Engineer: The target is a GP-PDE domain-containing protein from Thermoproteota.

Target sequence: MHPILEALGRRPFAVVGHRGAKGLAPENTLAALRRAVEAGADIAEFDMQVTADGRVVASHDPVIKGVDDRTLNVRKASLDEVKAVDLGGGEHPPTLEELLAEARGRILLFLEVKEPGDTGRVLEVVRREKAVDMVALISFHDEALLEARRLEPGLPTGIVYFKPPGRILDCRRLGCRIVLPRYPLATEKAAALAHRLGLRVVAWTVNEERWILELARRGVDGIATDYPDMAAAVRSRLAAGQAG

Starting minibinder: MSLKEEMEKDFEKYVKLIKEAVDKGKVDEALDIFYDALEKYASNDRIDEIFSDKELYKILDKFKDDSQKLLDKAL

In silico complex, binder last:
Amino acid sequence: MHPILEALGRRPFAVVGHRGAKGLAPENTLAALRRAVEAGADIAEFDMQVTADGRVVASHDPVIKGVDDRTLNVRKASLDEVKAVDLGGGEHPPTLEELLAEARGRILLFLEVKEPGDTGRVLEVVRREKAVDMVALISFHDEALLEARRLEPGLPTGIVYFKPPGRILDCRRLGCRIVLPRYPLATEKAAALAHRLGLRVVAWTVNEERWILELARRGVDGIATDYPDMAAAVRSRLAAGQAG
Amino acid sequence: MSLKEEMEKDFEKYVKLIKEAVDKGKVDEALDIFYDALEKYASNDRIDEIFSDKELYKILDKFKDDSQKLLDKAL
Repeated sequence: MHPILEALGRRPFAVVGHRGAKGLAPENTLAALRRAVEAGADIAEFDMQVTADGRVVASHDPVIKGVDDRTLNVRKASLDEVKAVDLGGGEHPPTLEELLAEARGRILLFLEVKEPGDTGRVLEVVRREKAVDMVALISFHDEALLEARRLEPGLPTGIVYFKPPGRILDCRRLGCRIVLPRYPLATEKAAALAHRLGLRVVAWTVNEERWILELARRGVDGIATDYPDMAAAVRSRLAAGQAG
Repeated sequence: MSLKEEMEKDFEKYVKLIKEAVDKGKVDEALDIFYDALEKYASNDRIDEIFSDKELYKILDKFKDDSQKLLDKAL
């Protein structure tokens, strides 16, 4: 079983650090990754962008804003220009290579592909760094998921969605292994259907203890959160029987 | 009754039930009705049969679209 799918078997649930640990450090940075590791997250999620000179970096949006309020479009900039942006505390957008090096032996990664055409470049880095067993590729875009399946058939993929009633059957059809619903769509029956089809369920973005407790009761496999420290603490209390 | 006819009949019934639940403000119930409708068809063998048949897939896809329109306005 691929390590990502094994990690999503953790009970009562796996903790996924959203953009590393967006509530604890500048999002999509090595500092955020380190905070996710320290918090006891099982997986850290990062957003992939490709620079004008073909390098893969972490950024949610193509336009990033430094602490000095200057903006830069990552997709129209060189890696050197991207690395000059201070995101806070001396953090800069990391390359995928840097994320993989930091994560190796410590934490697994979800890599979100924002632009469908970037899949080949992202997987090129993953293969070159010998990291296929460290990652899953997730996306809102069917094209990115289909391309990942063609290029790396053994890689787990996940479909991200927020529109009701959801995309559980599409996940099965596309050969994906993970559904990533916005958390209100992760009902008990949705989770049961996903599990009957052999799929993992990761709800996002869950930043409140009451929702973590409810999603655990519904049987979700993972919870993506800006606060992996809080989620890990809730998980520990559930295991001890104090939260539930 | 053929699988095609069965799906058409079931999904027509379930779209009506979803609409009724949405009209009453019972959004969580409406989502549950959607998943109840799929339960009969969501075994690995049955779902693969539906995906491989152009006509069956269209019926499933229409049910998903009709359900989304009803649920999207409620959520």

The structures and outcomes discussed here are all computed predictions, not measurements.

The first mutant carries Phe51Tyr and Asp72Ile. The binder's Phe51 rests against target Leu169, Arg172 and Arg173, while its Asp72 grazes target Pro164. Good or bad for binding?

Analyst: Neither, by prediction, so the starting design remains the baseline. Tyr51 trades that packing for a hydrogen bond to target Asp170, and Ile72 settles against Pro164. Elsewhere, binder Gln68 gains a hydrogen bond while binder Asn44 and Tyr57 lose theirs. The changes may cancel out.

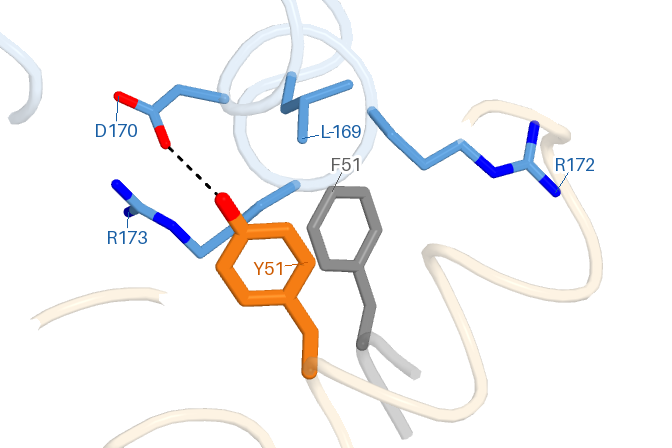
Phe51Tyr beside target Leu169, Asp170, Arg172 and Arg173, with the old side chain gray, the new one orange and target residues blue. The close-ups each come from a single predicted structure, whose polar contacts are dashed; the text counts only contacts that most of the models share.

Engineer: Binder Leu31 touches target Pro165, and binder Asp48 forms a salt bridge with target Arg172. If Leu31Ala and Asp48Asn were made, would binding suffer?

Analyst: Yes, predicted binding suffers badly. Ala31 still reaches Pro165, and Asn48 hydrogen-bonds to Arg172. A smaller nonpolar surface, the missing charge or both could be responsible.

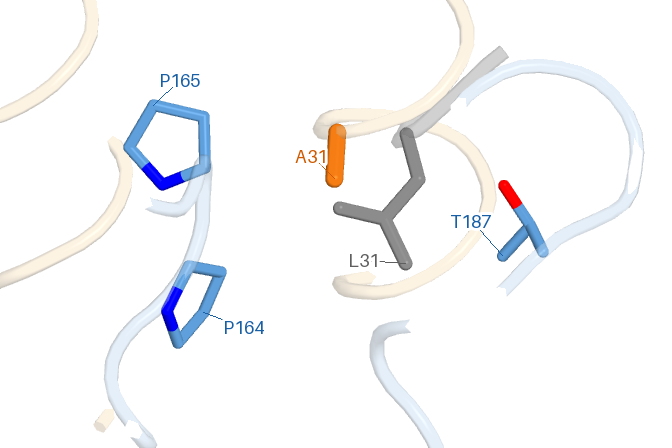
Leu31Ala near target Pro164, Pro165 and Thr187.

Engineer: Explain whether Asp32Val with Phe51Leu gains or loses affinity against the baseline. Binder Asp32 lies against target Lys189, and Phe51 spans target Leu169 and both arginines.

Analyst: It loses a great deal of predicted affinity. Val32 still meets Lys189, but Leu51 keeps only Arg172. Leucine may cover this patch less well than an aromatic ring, though removing an acid beside lysine could also hurt.

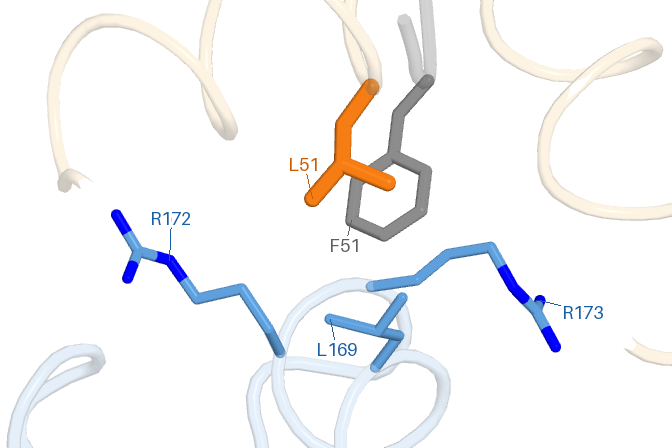
Phe51Leu with target Leu169, Arg172 and Arg173.

Engineer: Binder Asp36 pairs with target Lys189, and binder Ile47 contacts target Leu169. Are Asp36Phe and Ile47Asp good or bad for binding?

Analyst: Very bad, in the prediction. The complex is too uncertain to read contacts from. Plausibly, it is costly to remove a salt bridge while putting a charge against leucine.

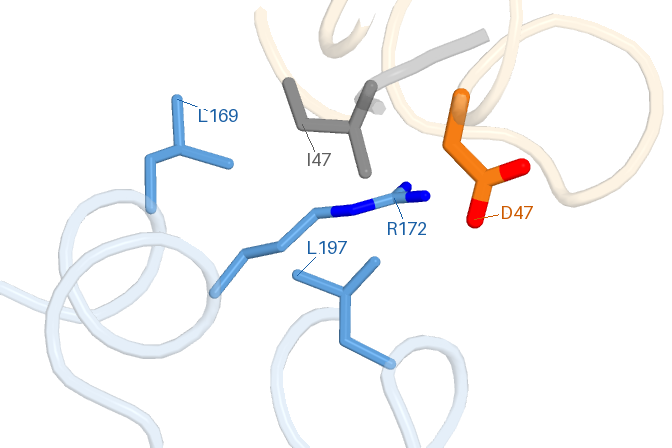
Ile47Asp near target Leu169, Arg172 and Leu197.

Engineer: Binder Phe34 touches target Pro165. Binder Tyr35 hydrogen-bonds to that proline's backbone and nestles among target Ile168, Lys189, Ala190 and Leu193. Would binding suffer with Phe34Tyr and Tyr35Asp?

Analyst: Yes, modelled binding falls sharply. Tyr34 keeps its proline contact, but Asp35 loses both the hydrogen bond and Ile168. A short, charged side chain probably suits this largely nonpolar pocket poorly, although the edits aren't separated.

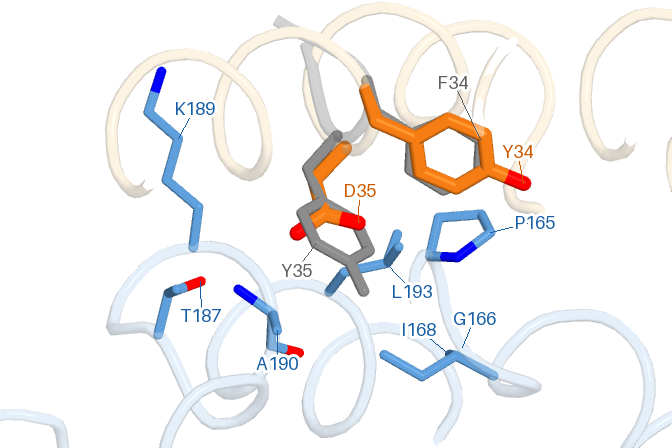
Tyr35Asp and Phe34Tyr with target Pro165, Ile168, Lys189, Ala190 and Leu193.

Engineer: Does affinity rise or fall with Asp32Val and Gln68Glu? In the baseline, Asp32 meets target Lys189 and Gln68 meets target Pro165.

Analyst: Predicted affinity falls steeply. Val32 has no lasting contact, Glu68 stays against Pro165, and binder Asn44 and Phe51 each lose an arginine contact. Both mutants with Asp32Val fare poorly, which casts suspicion on that edit without isolating it.

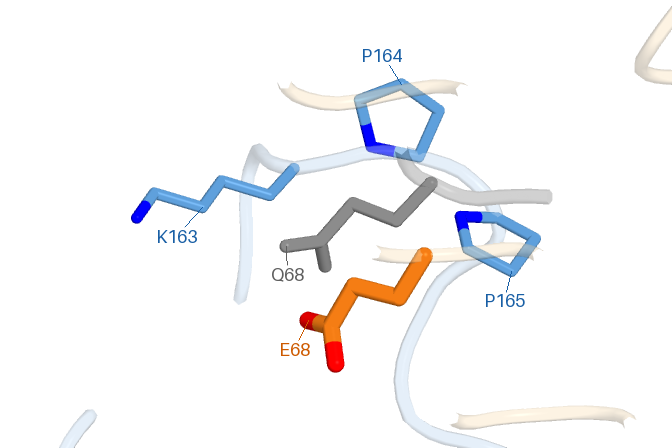
Gln68Glu beside target Lys163, Pro164 and Pro165.

Engineer: Binder Asn44 hydrogen-bonds to target Arg172, and Leu75, at the binder's tail, touches target Pro164. Asn44Ala with Leu75Trp: good or bad?

Analyst: Good, according to the prediction, and this mutant becomes the baseline. Ala44 only brushes target Arg172 and Leu197, while Trp75 keeps Pro164 and adds target Pro184 and Leu185. The broad ring probably buries more nonpolar surface, though Ala44 may contribute too.

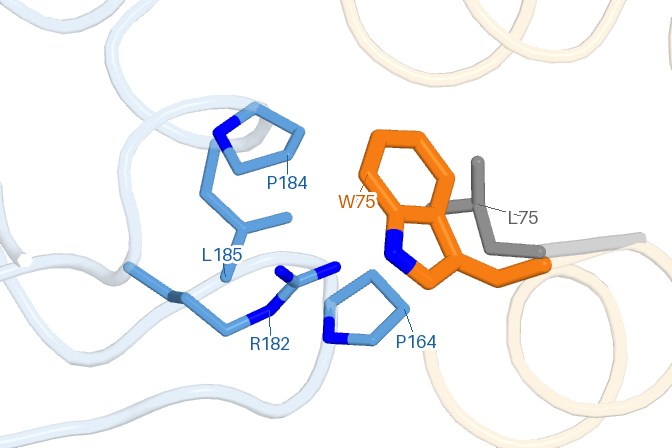
Leu75Trp with target Pro164, Pro184 and Leu185.

Engineer: Binder Ala42 skims target Leu193, Arg196 and Leu197, and binder Lys64 forms a salt bridge with target Asp170. Would Ala42Gly and Lys64Met harm binding?

Analyst: No, binding is actually predicted to improve, so both edits join the baseline. Gly42 skims the same residues, and Met64 gives up the salt bridge to lie against target Leu169. Nonpolar packing may be worth more here than a charge pair, but the glycine's share is unknown.

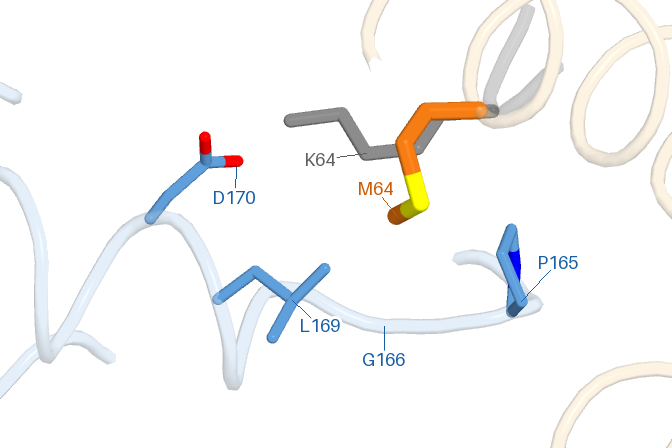
Lys64Met near target Leu169 and Asp170.

Engineer: Explain whether Asp36Asn with Leu71Trp gains or loses affinity. Binder Asp36 has its salt bridge to target Lys189, and binder Leu71 sits against target Pro164 and Pro165.

Analyst: It loses heavily in computed affinity. Asn36 hydrogen-bonds to Lys189, and binder Asp32 takes over the salt bridge. Trp71 touches both prolines, but binder Trp75 loses target Pro184 and Leu185, suggesting that the new ring displaces it.

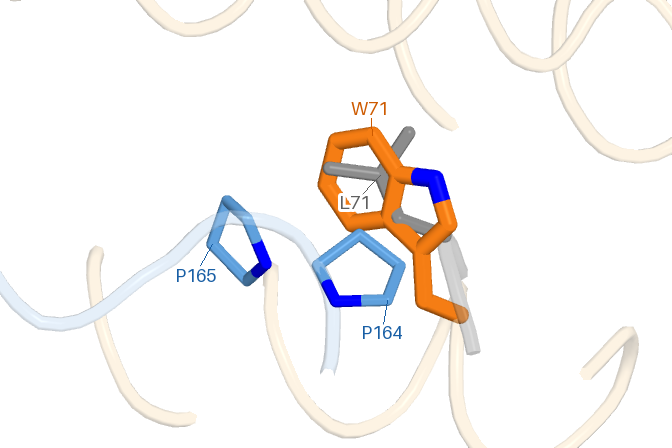
Leu71Trp against target Pro164 and Pro165.

Engineer: Binder Leu38 contacts target Leu169, while binder Tyr57 leans on target Arg173 and hydrogen-bonds to it. Are Leu38Lys and Tyr57Phe good or bad?

Analyst: Very bad, as modelled, and no reliable bound arrangement emerges. Lysine would bring charge into a nonpolar patch, and phenylalanine lacks tyrosine's hydrogen-bonding hydroxyl. Either might matter.

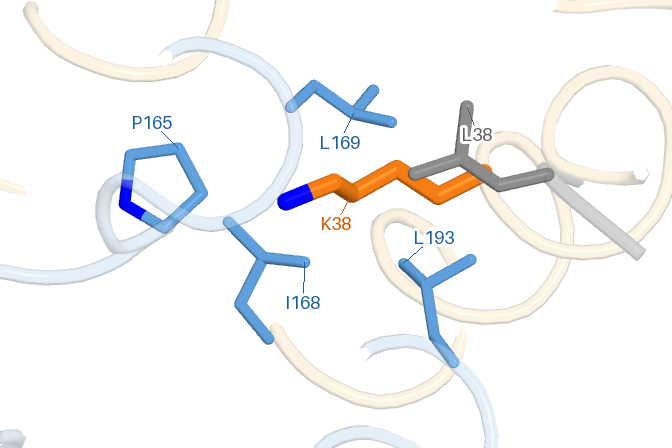
Leu38Lys near target Pro165, Ile168, Leu169 and Leu193.

Engineer: Binder Leu31 now touches target Leu185 as well as Pro165, and Leu71 covers target Pro164 and Pro165. Would binding suffer with Leu31Arg and Leu71Ser?

Analyst: Yes, it is expected to suffer greatly. Arg31 only grazes target Pro184 and Thr187, Ser71 keeps just Pro164, and binder Trp75 again loses Pro184 and Leu185. The two leucines seem to support a nonpolar cluster that polar replacements can't maintain.

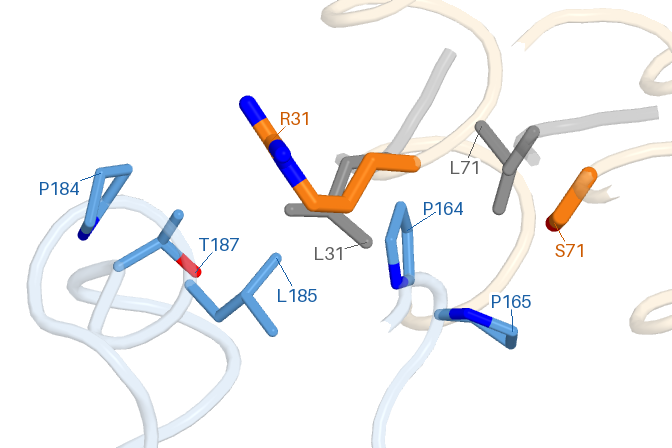
Leu31Arg and Leu71Ser with target Pro164, Pro165, Pro184, Leu185 and Thr187.

Engineer: Is affinity gained or lost with Leu31Trp and Gln68Tyr? Both original binder residues touch target Pro165, and Leu31 also reaches target Leu185.

Analyst: Much of the predicted affinity is lost. The binder's placement is uncertain, so contacts can't explain why. Two larger rings may simply overcrowd the proline.

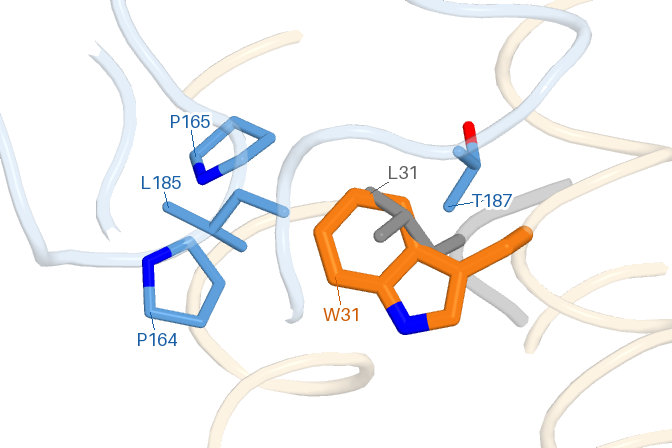
Leu31Trp near target Pro164, Pro165, Leu185 and Thr187.

Engineer: Binder Ser43 makes glancing contact with target Leu197, as does binder Asp72 with target Lys163 and Pro164. Ser43Lys and Asp72His: good or bad?

Analyst: Bad, by prediction. Lys43 remains peripheral, while His72 presses against Lys163 and Pro164 and hydrogen-bonds to the proline's backbone. These added contacts don't explain the decline. Extra positive charge facing a basic surface might.

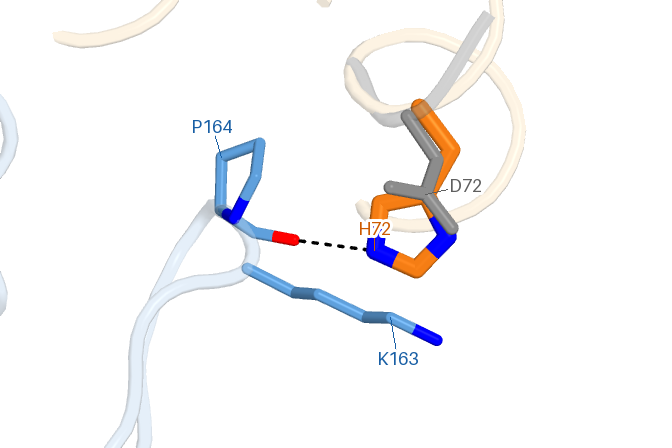
Asp72His beside target Lys163 and Pro164.

Engineer: Binder Ala44 brushes target Arg172, Arg196 and Leu197, and binder Trp75 covers target Pro164, Pro184 and Leu185. If Ala44Met and Trp75Phe were made, would binding suffer?

Analyst: Yes, computed binding weakens. Met44 makes fuller contact with Arg172 and Leu197, but Phe75 misses Pro184. That fits the idea that tryptophan's reach matters, although position 44 changes here too.

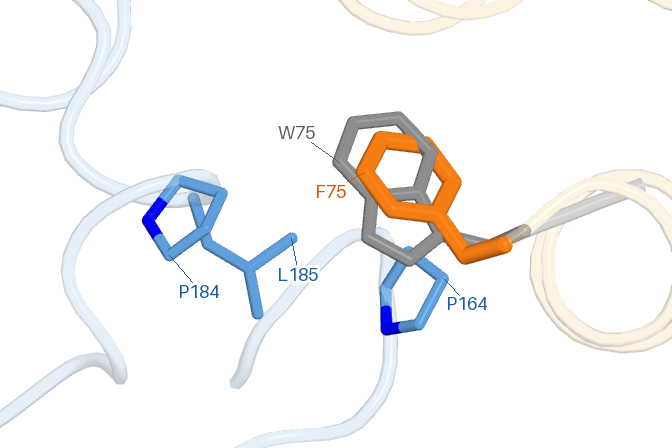
Trp75Phe with target Pro164, Pro184 and Leu185.

Engineer: Explain whether Asp48Tyr with Leu71Val gains or loses affinity. Binder Asp48 pairs with target Arg172, and Leu71 touches target Pro164 and Pro165.

Analyst: It loses a large amount of predicted affinity. Tyr48 finds no consistent partner, and the shorter Val71 reaches only Pro164. The lost salt bridge and the reduced packing are both plausible causes.

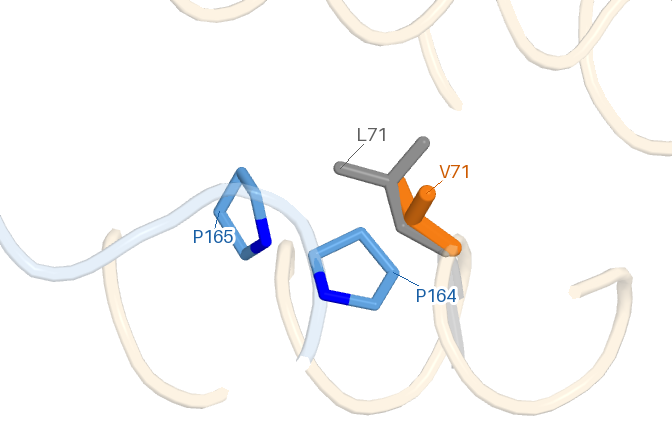
Leu71Val beside target Pro164 and Pro165.

Engineer: Which design is best overall?

Analyst: The baseline carrying Ala42Gly, Asn44Ala, Lys64Met and Leu75Trp. Its modelled interface is confident, and it is predicted to bind far better than the starting design.

Final sequence: MSLKEEMEKDFEKYVKLIKEAVDKGKVDEALDIFYDALEKYGSADRIDEIFSDKELYKILDKFMDDSQKLLDKAW

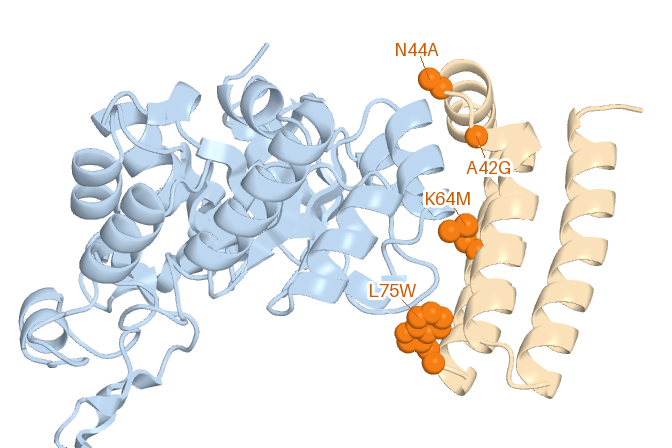
The whole final complex, with the target pale blue, the binder pale orange and side chains that differ from the start as orange spheres.

Engineer: What does this target want from a binder?

Analyst: The predictions favor well-fitted nonpolar packing flanked by polar partners, with the caution that every edit comes in a pair.

Around target Pro164, Pro165, Pro184 and Leu185, they favor a broad tryptophan at binder position 75 and leucines at 31 and 71, alongside Phe34 and Gln68. Binder Tyr35 supplies both a ring for the pocket by target Ile168 and Leu193 and a hydrogen bond to the target backbone. Target Leu169 is best surrounded by nonpolar side chains: binder Leu38, Ile47, Leu60, Met64 and an aromatic at 51.

For the target's basic residues, the predictions favor binder Asp32 and Asp36 near Lys189, Asp48 opposite Arg172, and Tyr57 against Arg173. Small residues suffice at binder positions 42 and 44.

They argue against putting charges into the nonpolar patches, removing those aspartates, and making binder Leu31 or Leu71 either smaller or bulkier.